The target was a SpoIIAA-like protein from Pseudomonadota.

Target sequence: MLAVTKIAPNRVDLTLSGKVDAEEMRKGLDDLISLSEGITGGVMLYRIPDFAMPSFAAIGVEMTRLPALFGLLSCYDRCAVLTDASWLQSAAEMKGSLFGGIDIKAFDLDQEKAAEAWLAEAPASAPA

Starting minibinder sequence: QSEKERKLKALAAEFKESVQRMKREFEEKAKNVDDEDSEELKKAFIIAAFKLFQKYARKYRRILQ

Predicted starting complex, target first:
């Protein structure tokens, strides 16, 4: 299952749960693209509980959508990734710069409170 | 502005072409992999996709500066 929910005007949450087939990947990614339209300074929480490797077909659908997902770089300042898979944490992390760019930080599944706090510190908040 | 739009459009096209090459490579390799070995191939591909996206995200940022 790949579920996408717009929680607030500038907040979108994703949950990738279990094995995802091609139709689920297509719908979830299309929902993400649609719900992200018009967002600036947004934040994202991406939950990956009980990770299961997607089907070959679902990975293919994801690849087809990657060019469109590239357009989301202008929408979000921070993405918190919740997963216990250390290889996903390492692969997904991307540090932003002081002059902009998305910041992607990984958290263990039991660190949701820390992830929420980090998202609340988005660049509009003054750093210490 | 018109120059930034041209650069961003070209970057998006370059990214799309790079993704299509990666997708073809994945599909070719998937034809020759037993079910038991498919997890390692999928993992490697997922990692490569993140790296490719991050490479182009950095180029995108540079054009906007």
């Amino acid at each position: 299952m790949l579920a996408v929910t717009k929680i607030a005007p500038n907040r979108v949450d994703l949950t990738l749960s279990g094995k995802v087939d091609a139709e689920e990947m297509r719908k979830g990614l299309d929902d993400l693209i649609s719900l992200s339209e018009g967002i600036t300074g947004g934040v994202m929480l991406y939950r990956i509980p009980d990770f299961a490797m997607p089907s070959f077909a679902a990975i293919g659908v994801e690849m087809t959508r990657l060019p469109a997902l590239f357009g989301l770089l202008s929408c979000y300042d921070r993405c918190a990734v919740l997963t216990d898979a250390s290889w996903l944490q390492s692969a997904a992390e991307m540090k932003g710069s002081l002059f902009g760019g998305i910041d992607i930080k990984a958290f263990d599944l039991d660190q949701e409170k820390a992830a929420e706090a980090w998202l609340a510190e988005a660049p509009a908040s003054a750093p210490a | 502005q018109s120059e930034k739009e041209r650069k961003l459009k070209a970057l998006a096209a370059e990214f799309k072409e790079s993704v299509q090459r990666m997708k073809r490579e994945f599909e070719e390799k998937a034809k020759n992999v037993d079910d038991e070995d498919s997890e390692e191939l999928k993992k490697a591909f997922i990692i490569a996709a993140f790296k490719l996206f991050q490479k182009y995200a950095r180029k995108y940022r540079r054009i906007l500066q």

All structures and changes in binding described here were predicted by computation, not measured.

## Mutant 1: R61Y

When R61Y was introduced into the starting design, predicted binding improved. In the binder's second helix, Arg61 had touched target Gly100 and Gly101, with a hydrogen bond to the Gly100 backbone. Tyr61 hydrogen-bonded to the backbones of target Leu73 and Ile102 and nestled among Leu73, Phe99, Gly101 and Ile102. A ring tipped with a hydroxyl probably suited this mix of nonpolar side chains and available backbone. The mutant became the parent sequence.

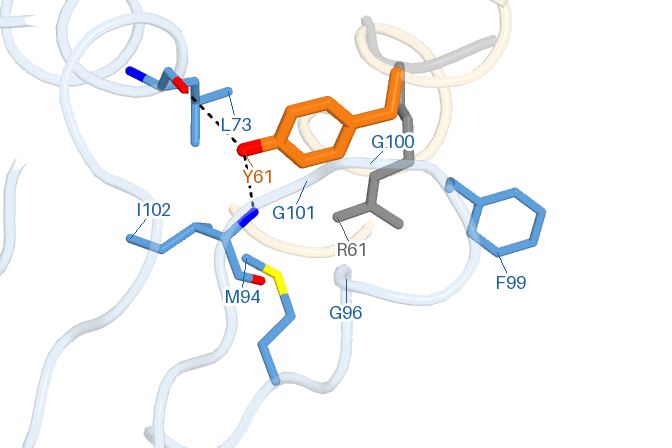
R61Y, with the old side chain gray, the new one orange and target residues, including Leu73, Phe99 and Ile102, blue. Dashes in these pictures mark polar contacts in a single prediction; the discussion ignores those that don't recur across predictions.

## Mutant 2: Y56V

The model suggested that Y56V lowered affinity, so the parent sequence was kept. Both side chains touched target Phe70, but the small valine presumably covered its ring less well than tyrosine. Binder Tyr61 also stopped packing against target Ile102.

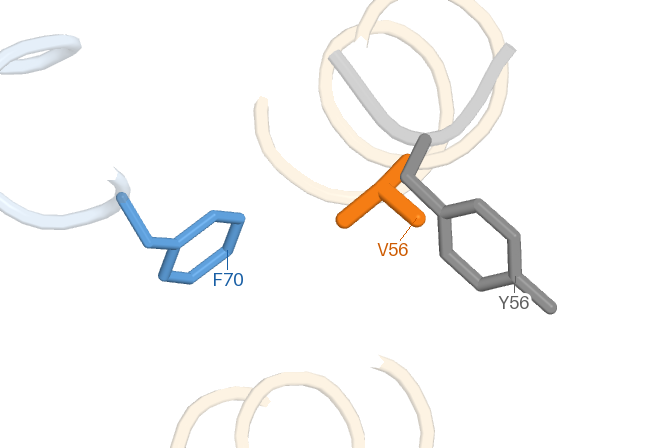
Y56V beside target Phe70.

## Mutant 3: Y60I+Q65I

Y60I+Q65I was predicted to be strongly unfavorable and was discarded. Ile60 retained the tyrosine's contacts with target Phe70 and Leu73, while Ile65 lost the terminal glutamine's glancing contact with target Phe99. Hydrogen bonds from binder Lys23 to target Thr64 and from binder Gln54 to target Ala91 also disappeared. Neither replacement could be blamed alone.

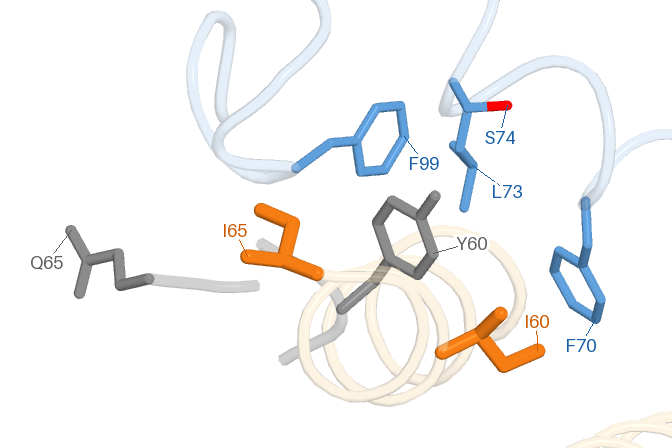
Y60I+Q65I with target Phe70, Leu73, Ser74 and Phe99.

## Mutant 4: Y60R+Y61R

With Y60R+Y61R, the target was expected to be held about as tightly as before, and the parent sequence stayed. Arg60 still lay against target Phe70 and Leu73, but Arg61 traded the tyrosine's network for contact with target Gly100. A new salt bridge between binder Asp35 and target Lys19 may have offset that loss.

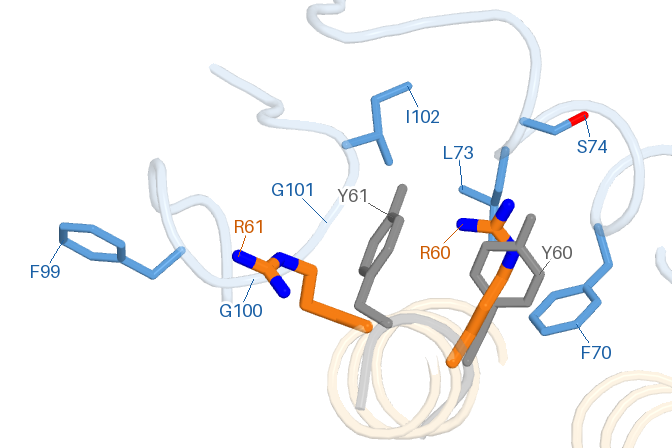
Y60R+Y61R near target Phe70, Leu73, Phe99 and Gly100.

## Mutant 5: F50I

The binder with F50I was comparable to the parent sequence in predicted affinity and was not carried forward. Phe50 had covered target Ala91 and Ala92, whereas Ile50 reached only Ala91. Gains elsewhere, including binder Phe26 against target Met63, may have compensated.

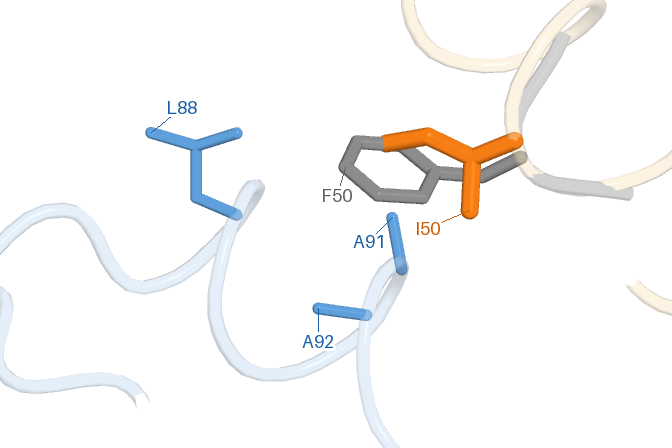
F50I with target Leu88, Ala91 and Ala92.

## Mutant 6: A30I+F53E

Engineering in A30I+F53E made the binder a far looser predicted partner, and the pair was rejected. Binder Ala30 had touched target Phe56, and binder Phe53 had rested on target Leu69, Phe70 and Leu73. The mutant could not be placed reliably, so its contacts were unknown. Burying a carboxylate in that hydrophobic patch was a plausible cause, though it was not tested alone.

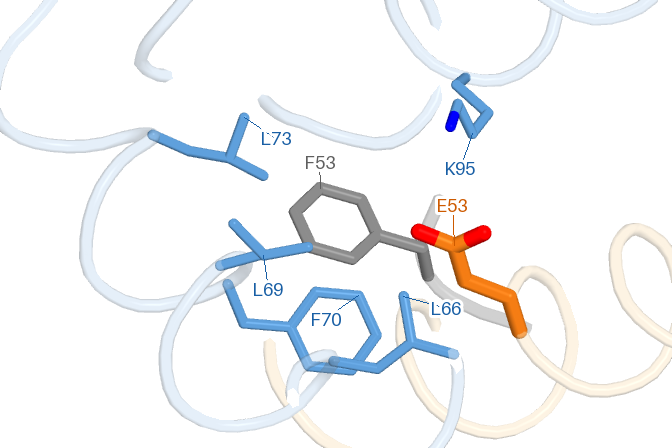
F53E with target Leu66, Leu69, Phe70, Leu73 and Lys95.

## Mutant 7: K42E+F50L

When K42E+F50L was introduced, modelled binding weakened, and the parent sequence was retained. Lys42 had sat near the like charge of target Lys19, but it also touched target Met53, Phe56 and Ile59 and hydrogen-bonded to the Pro54 backbone. Glu42 kept only Met53, and binder Leu50 lost target Ala92. The lost contacts probably outweighed any relief from repulsion.

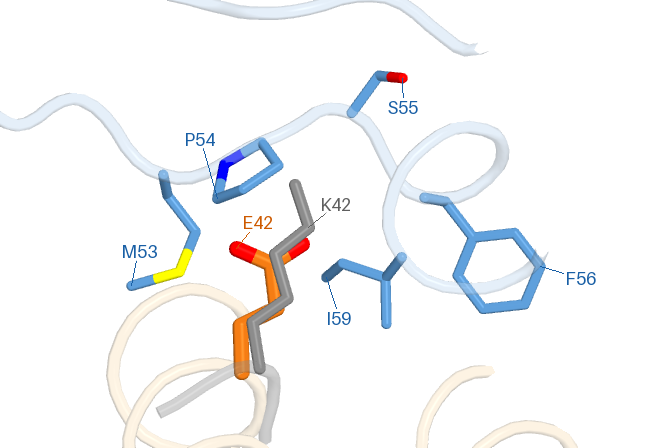
K42E with target Met53, Pro54, Phe56 and Ile59.

## Mutant 8: I46R+F53R

The model put the affinity of I46R+F53R far below that of the parent sequence, which was kept. Binder Ile46 had leaned on target Trp87, and Phe53 on the patch around target Phe70. No dependable binding arrangement emerged, probably because two charges now interrupted the binder's hydrophobic face.

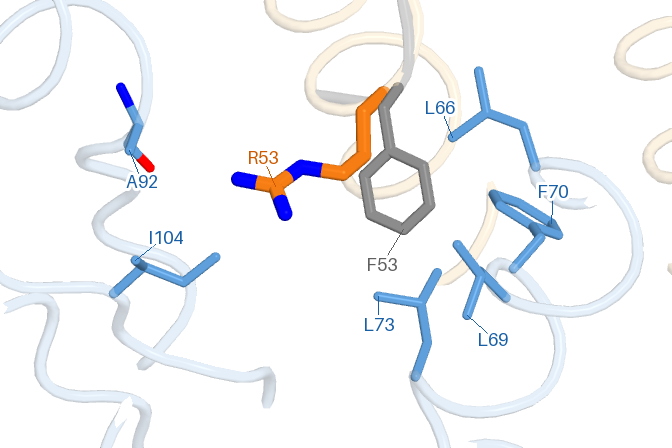
F53R laid onto the parent's pose, near target Leu66, Leu69, Phe70 and Leu73.

## Mutant 9: R58A

R58A was computed to be neutral for binding and was not adopted. Arg58 had only grazed target Phe99, so an alanine with no lasting target contact apparently gave up little.

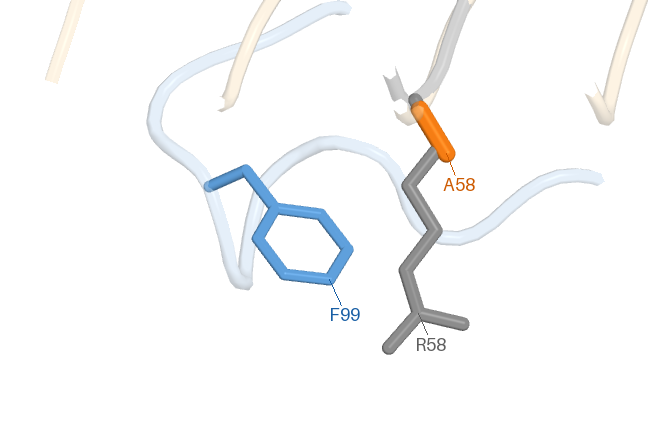
R58A beside target Phe99.

## Mutant 10: F53L

With F53L, the target was expected to be held more weakly, so Phe53 stayed. Leucine kept target Phe70 but no longer reached Leu69 or Leu73, and binder Tyr61 also stopped packing against Leu73. Hydrophobicity alone seemed insufficient here without the breadth of the ring.

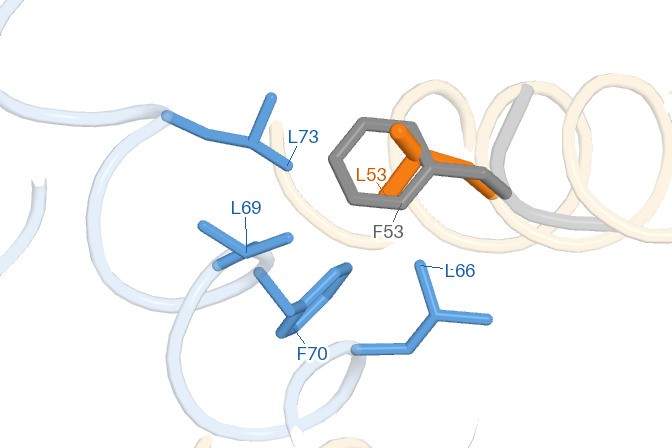
F53L with target Leu66, Leu69, Phe70 and Leu73.

## Mutant 11: I47L+Y61M

The binder with I47L+Y61M roughly matched the parent sequence in predicted binding and did not displace it. Leu47 kept target Trp87 and added Ala91. Met61 touched target Leu73 and Gly100 but lacked the tyrosine's hydrogen bonds. The binder also shifted, rearranging its first-helix contacts, which obscured the effect of each replacement.

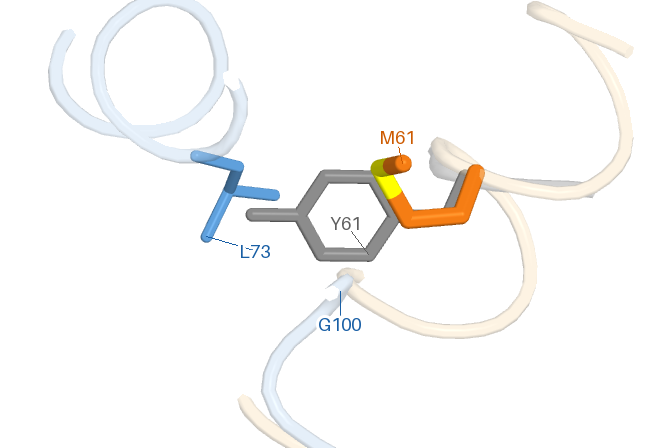
Y61M near target Leu73 and Gly100, with the old binder laid onto the new pose.

## Mutant 12: K42Q+F45Y

Building in K42Q+F45Y gave the target a tighter predicted partner, which became the parent sequence. Gln42 preserved the lysine's packing against target Met53, Phe56 and Ile59 without placing a positive charge near target Lys19. Tyr45 kept target Met63 but lost Ile59, which binder Ile46 now touched. Removing repulsion while keeping the packing was a plausible benefit, although neither replacement was tested alone.

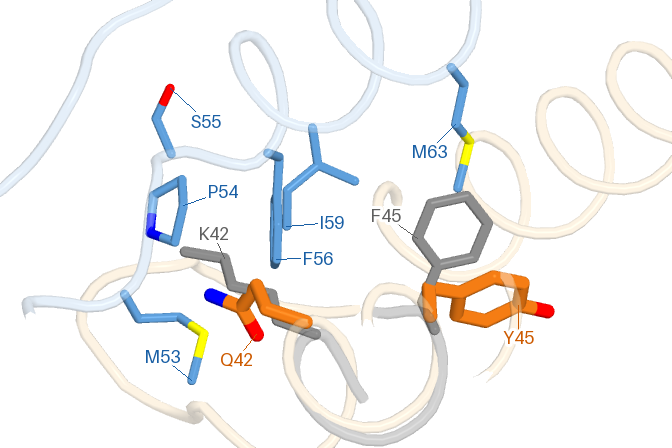
K42Q+F45Y with target Met53, Phe56, Ile59 and Met63.

## Mutant 13: D35E+Q54F

When D35E+Q54F was introduced, predicted binding weakened, and the pair was set aside. Glu35 lost the aspartate's contacts with target Phe56. Gln54 had touched target Met94 and hydrogen-bonded to the backbones of Ala91 and Glu93. Phe54 spread over target Ala92, Met94, Lys95 and Ile104, but its ring could not supply those hydrogen bonds.

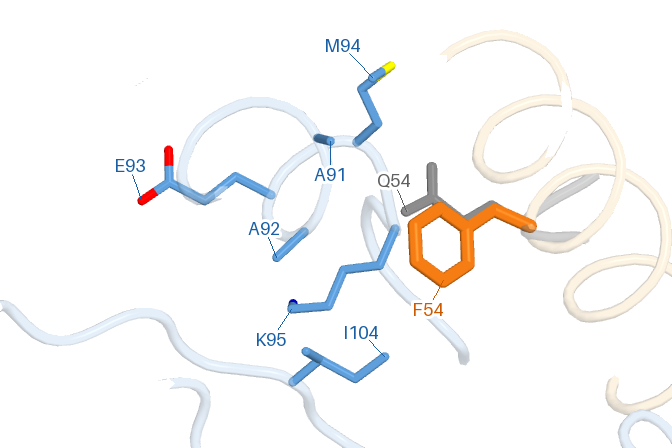
Q54F with target Ala91, Glu93, Met94, Lys95 and Ile104.

## Mutant 14: D35E

The model suggested that D35E alone raised affinity, and it joined the parent sequence. Asp35 had touched target Phe56 and hydrogen-bonded to its backbone. Glu35 made no persistent target contact, though binder Ser38 regained Phe56, so the contacts did not readily explain the gain. The result did point to Q54F as the harmful replacement in the previous mutant.

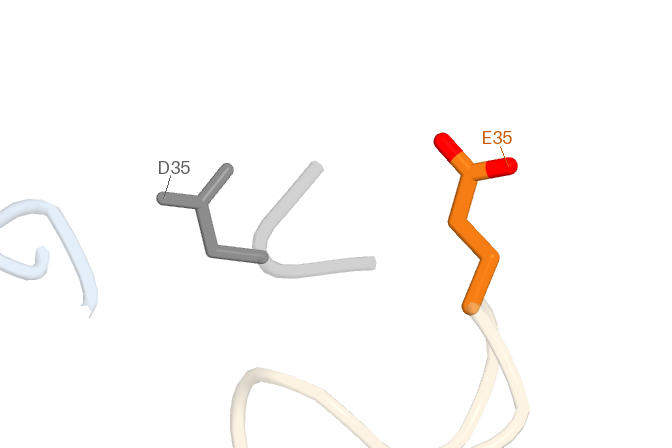
D35E, with the old binder laid onto the new pose and no target residue near enough to draw.

## Mutant 15: R58A

In the updated parent sequence, R58A was again predicted to be neutral and was left out. Arg58 now packed against target Phe99 and alanine did not, suggesting that even this closer contact contributed little.

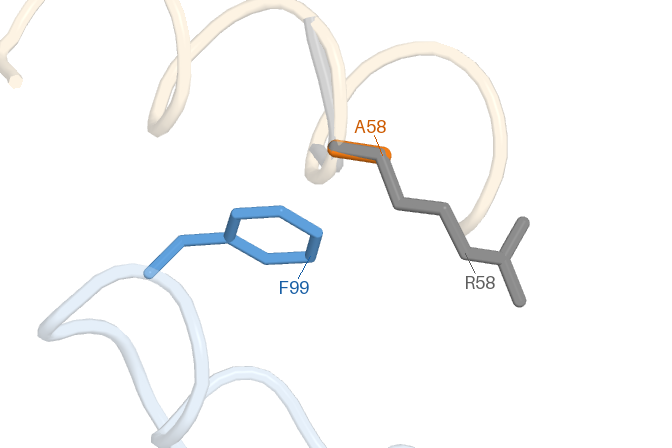
R58A next to target Phe99.

## Mutant 16: A30I+F50I

With A30I+F50I, the binder was expected to hold the target more weakly, and the pair was dropped. Ile30 touched target Phe56 as alanine had, but binder Leu41 lost that contact, and Ile50 again missed target Ala92. Because F50I had been neutral in an earlier parent sequence, crowding by Ile30 was the likelier cause, though unproven.

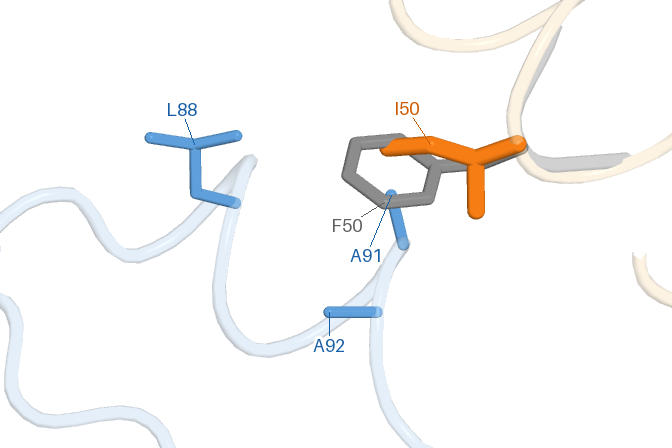
F50I near target Leu88, Ala91 and Ala92.

## Mutant 17: Q65L

The binder with Q65L was predicted to be far weaker than the parent sequence and was rejected. By now Gln65 lay against target Phe99 and hydrogen-bonded to its backbone, whereas Leu65 merely brushed it. The hydrogen bond from binder Lys23 to target Thr64 also vanished, but it had done so in neutral mutants too. Together with Y60I+Q65I, this suggested that the binder's end preferred a polar residue, although the contacts did not fully explain such large losses.

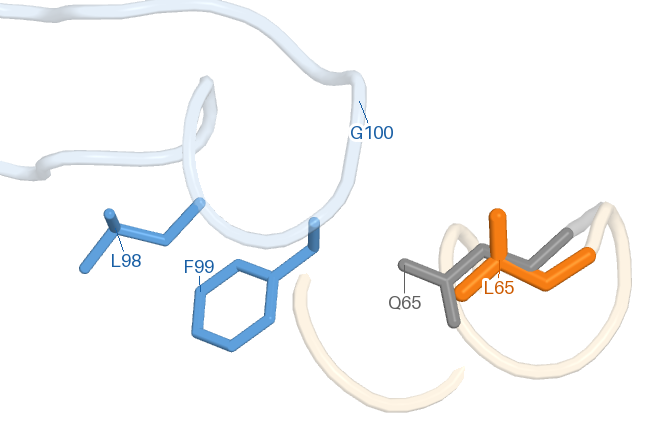
Q65L with target Leu98, Phe99 and Gly100.

## What the predictions favored

The best design was mutant 14, carrying D35E+K42Q+F45Y+R61Y. Its interface was modelled with confidence, and its predicted binding was far better than that of the starting design.

Final sequence: QSEKERKLKALAAEFKESVQRMKREFEEKAKNVDEEDSEELQKAYIIAAFKLFQKYARKYYRILQ

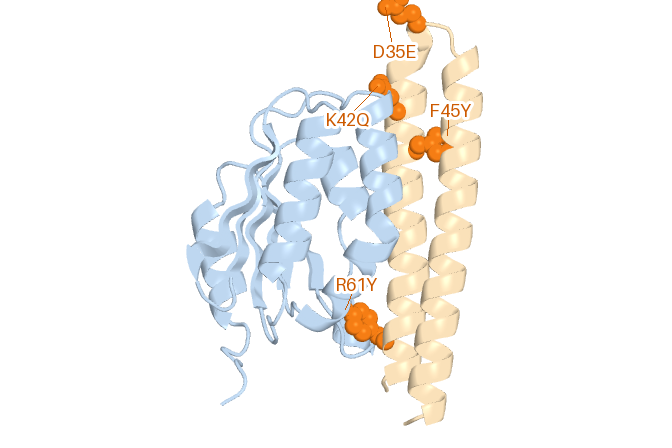
The final complex, with the target pale blue, the binder pale orange and the side chains of D35E+K42Q+F45Y+R61Y as orange spheres.

The predictions favored a broad hydrophobic face across both binder helices. Binder Phe15, Phe53, Tyr56 and Tyr60 surrounded target Phe70, and rings did better than smaller aliphatic side chains at positions 53 and 56. Binder Phe26 and Tyr45 covered target Met63, while binder Ile46 and Ile47 met target Trp87.

Around that face, the predictions favored side chains able to hydrogen-bond to the target's backbone: binder Gln54, Gln65 and Tyr61, although the last could be exchanged in two double mutants without clear cost. Neutral Gln42 paired with Tyr45 was also preferred, as was Glu35. Binder position 58 tolerated alanine, and position 50 tolerated isoleucine as a single replacement.

The changes to avoid in the binder were phenylalanine at position 54, an aliphatic residue at 65 and, judging from double mutants only, glutamate at 42, extra bulk at 30 and charges at the core positions 46 and 53.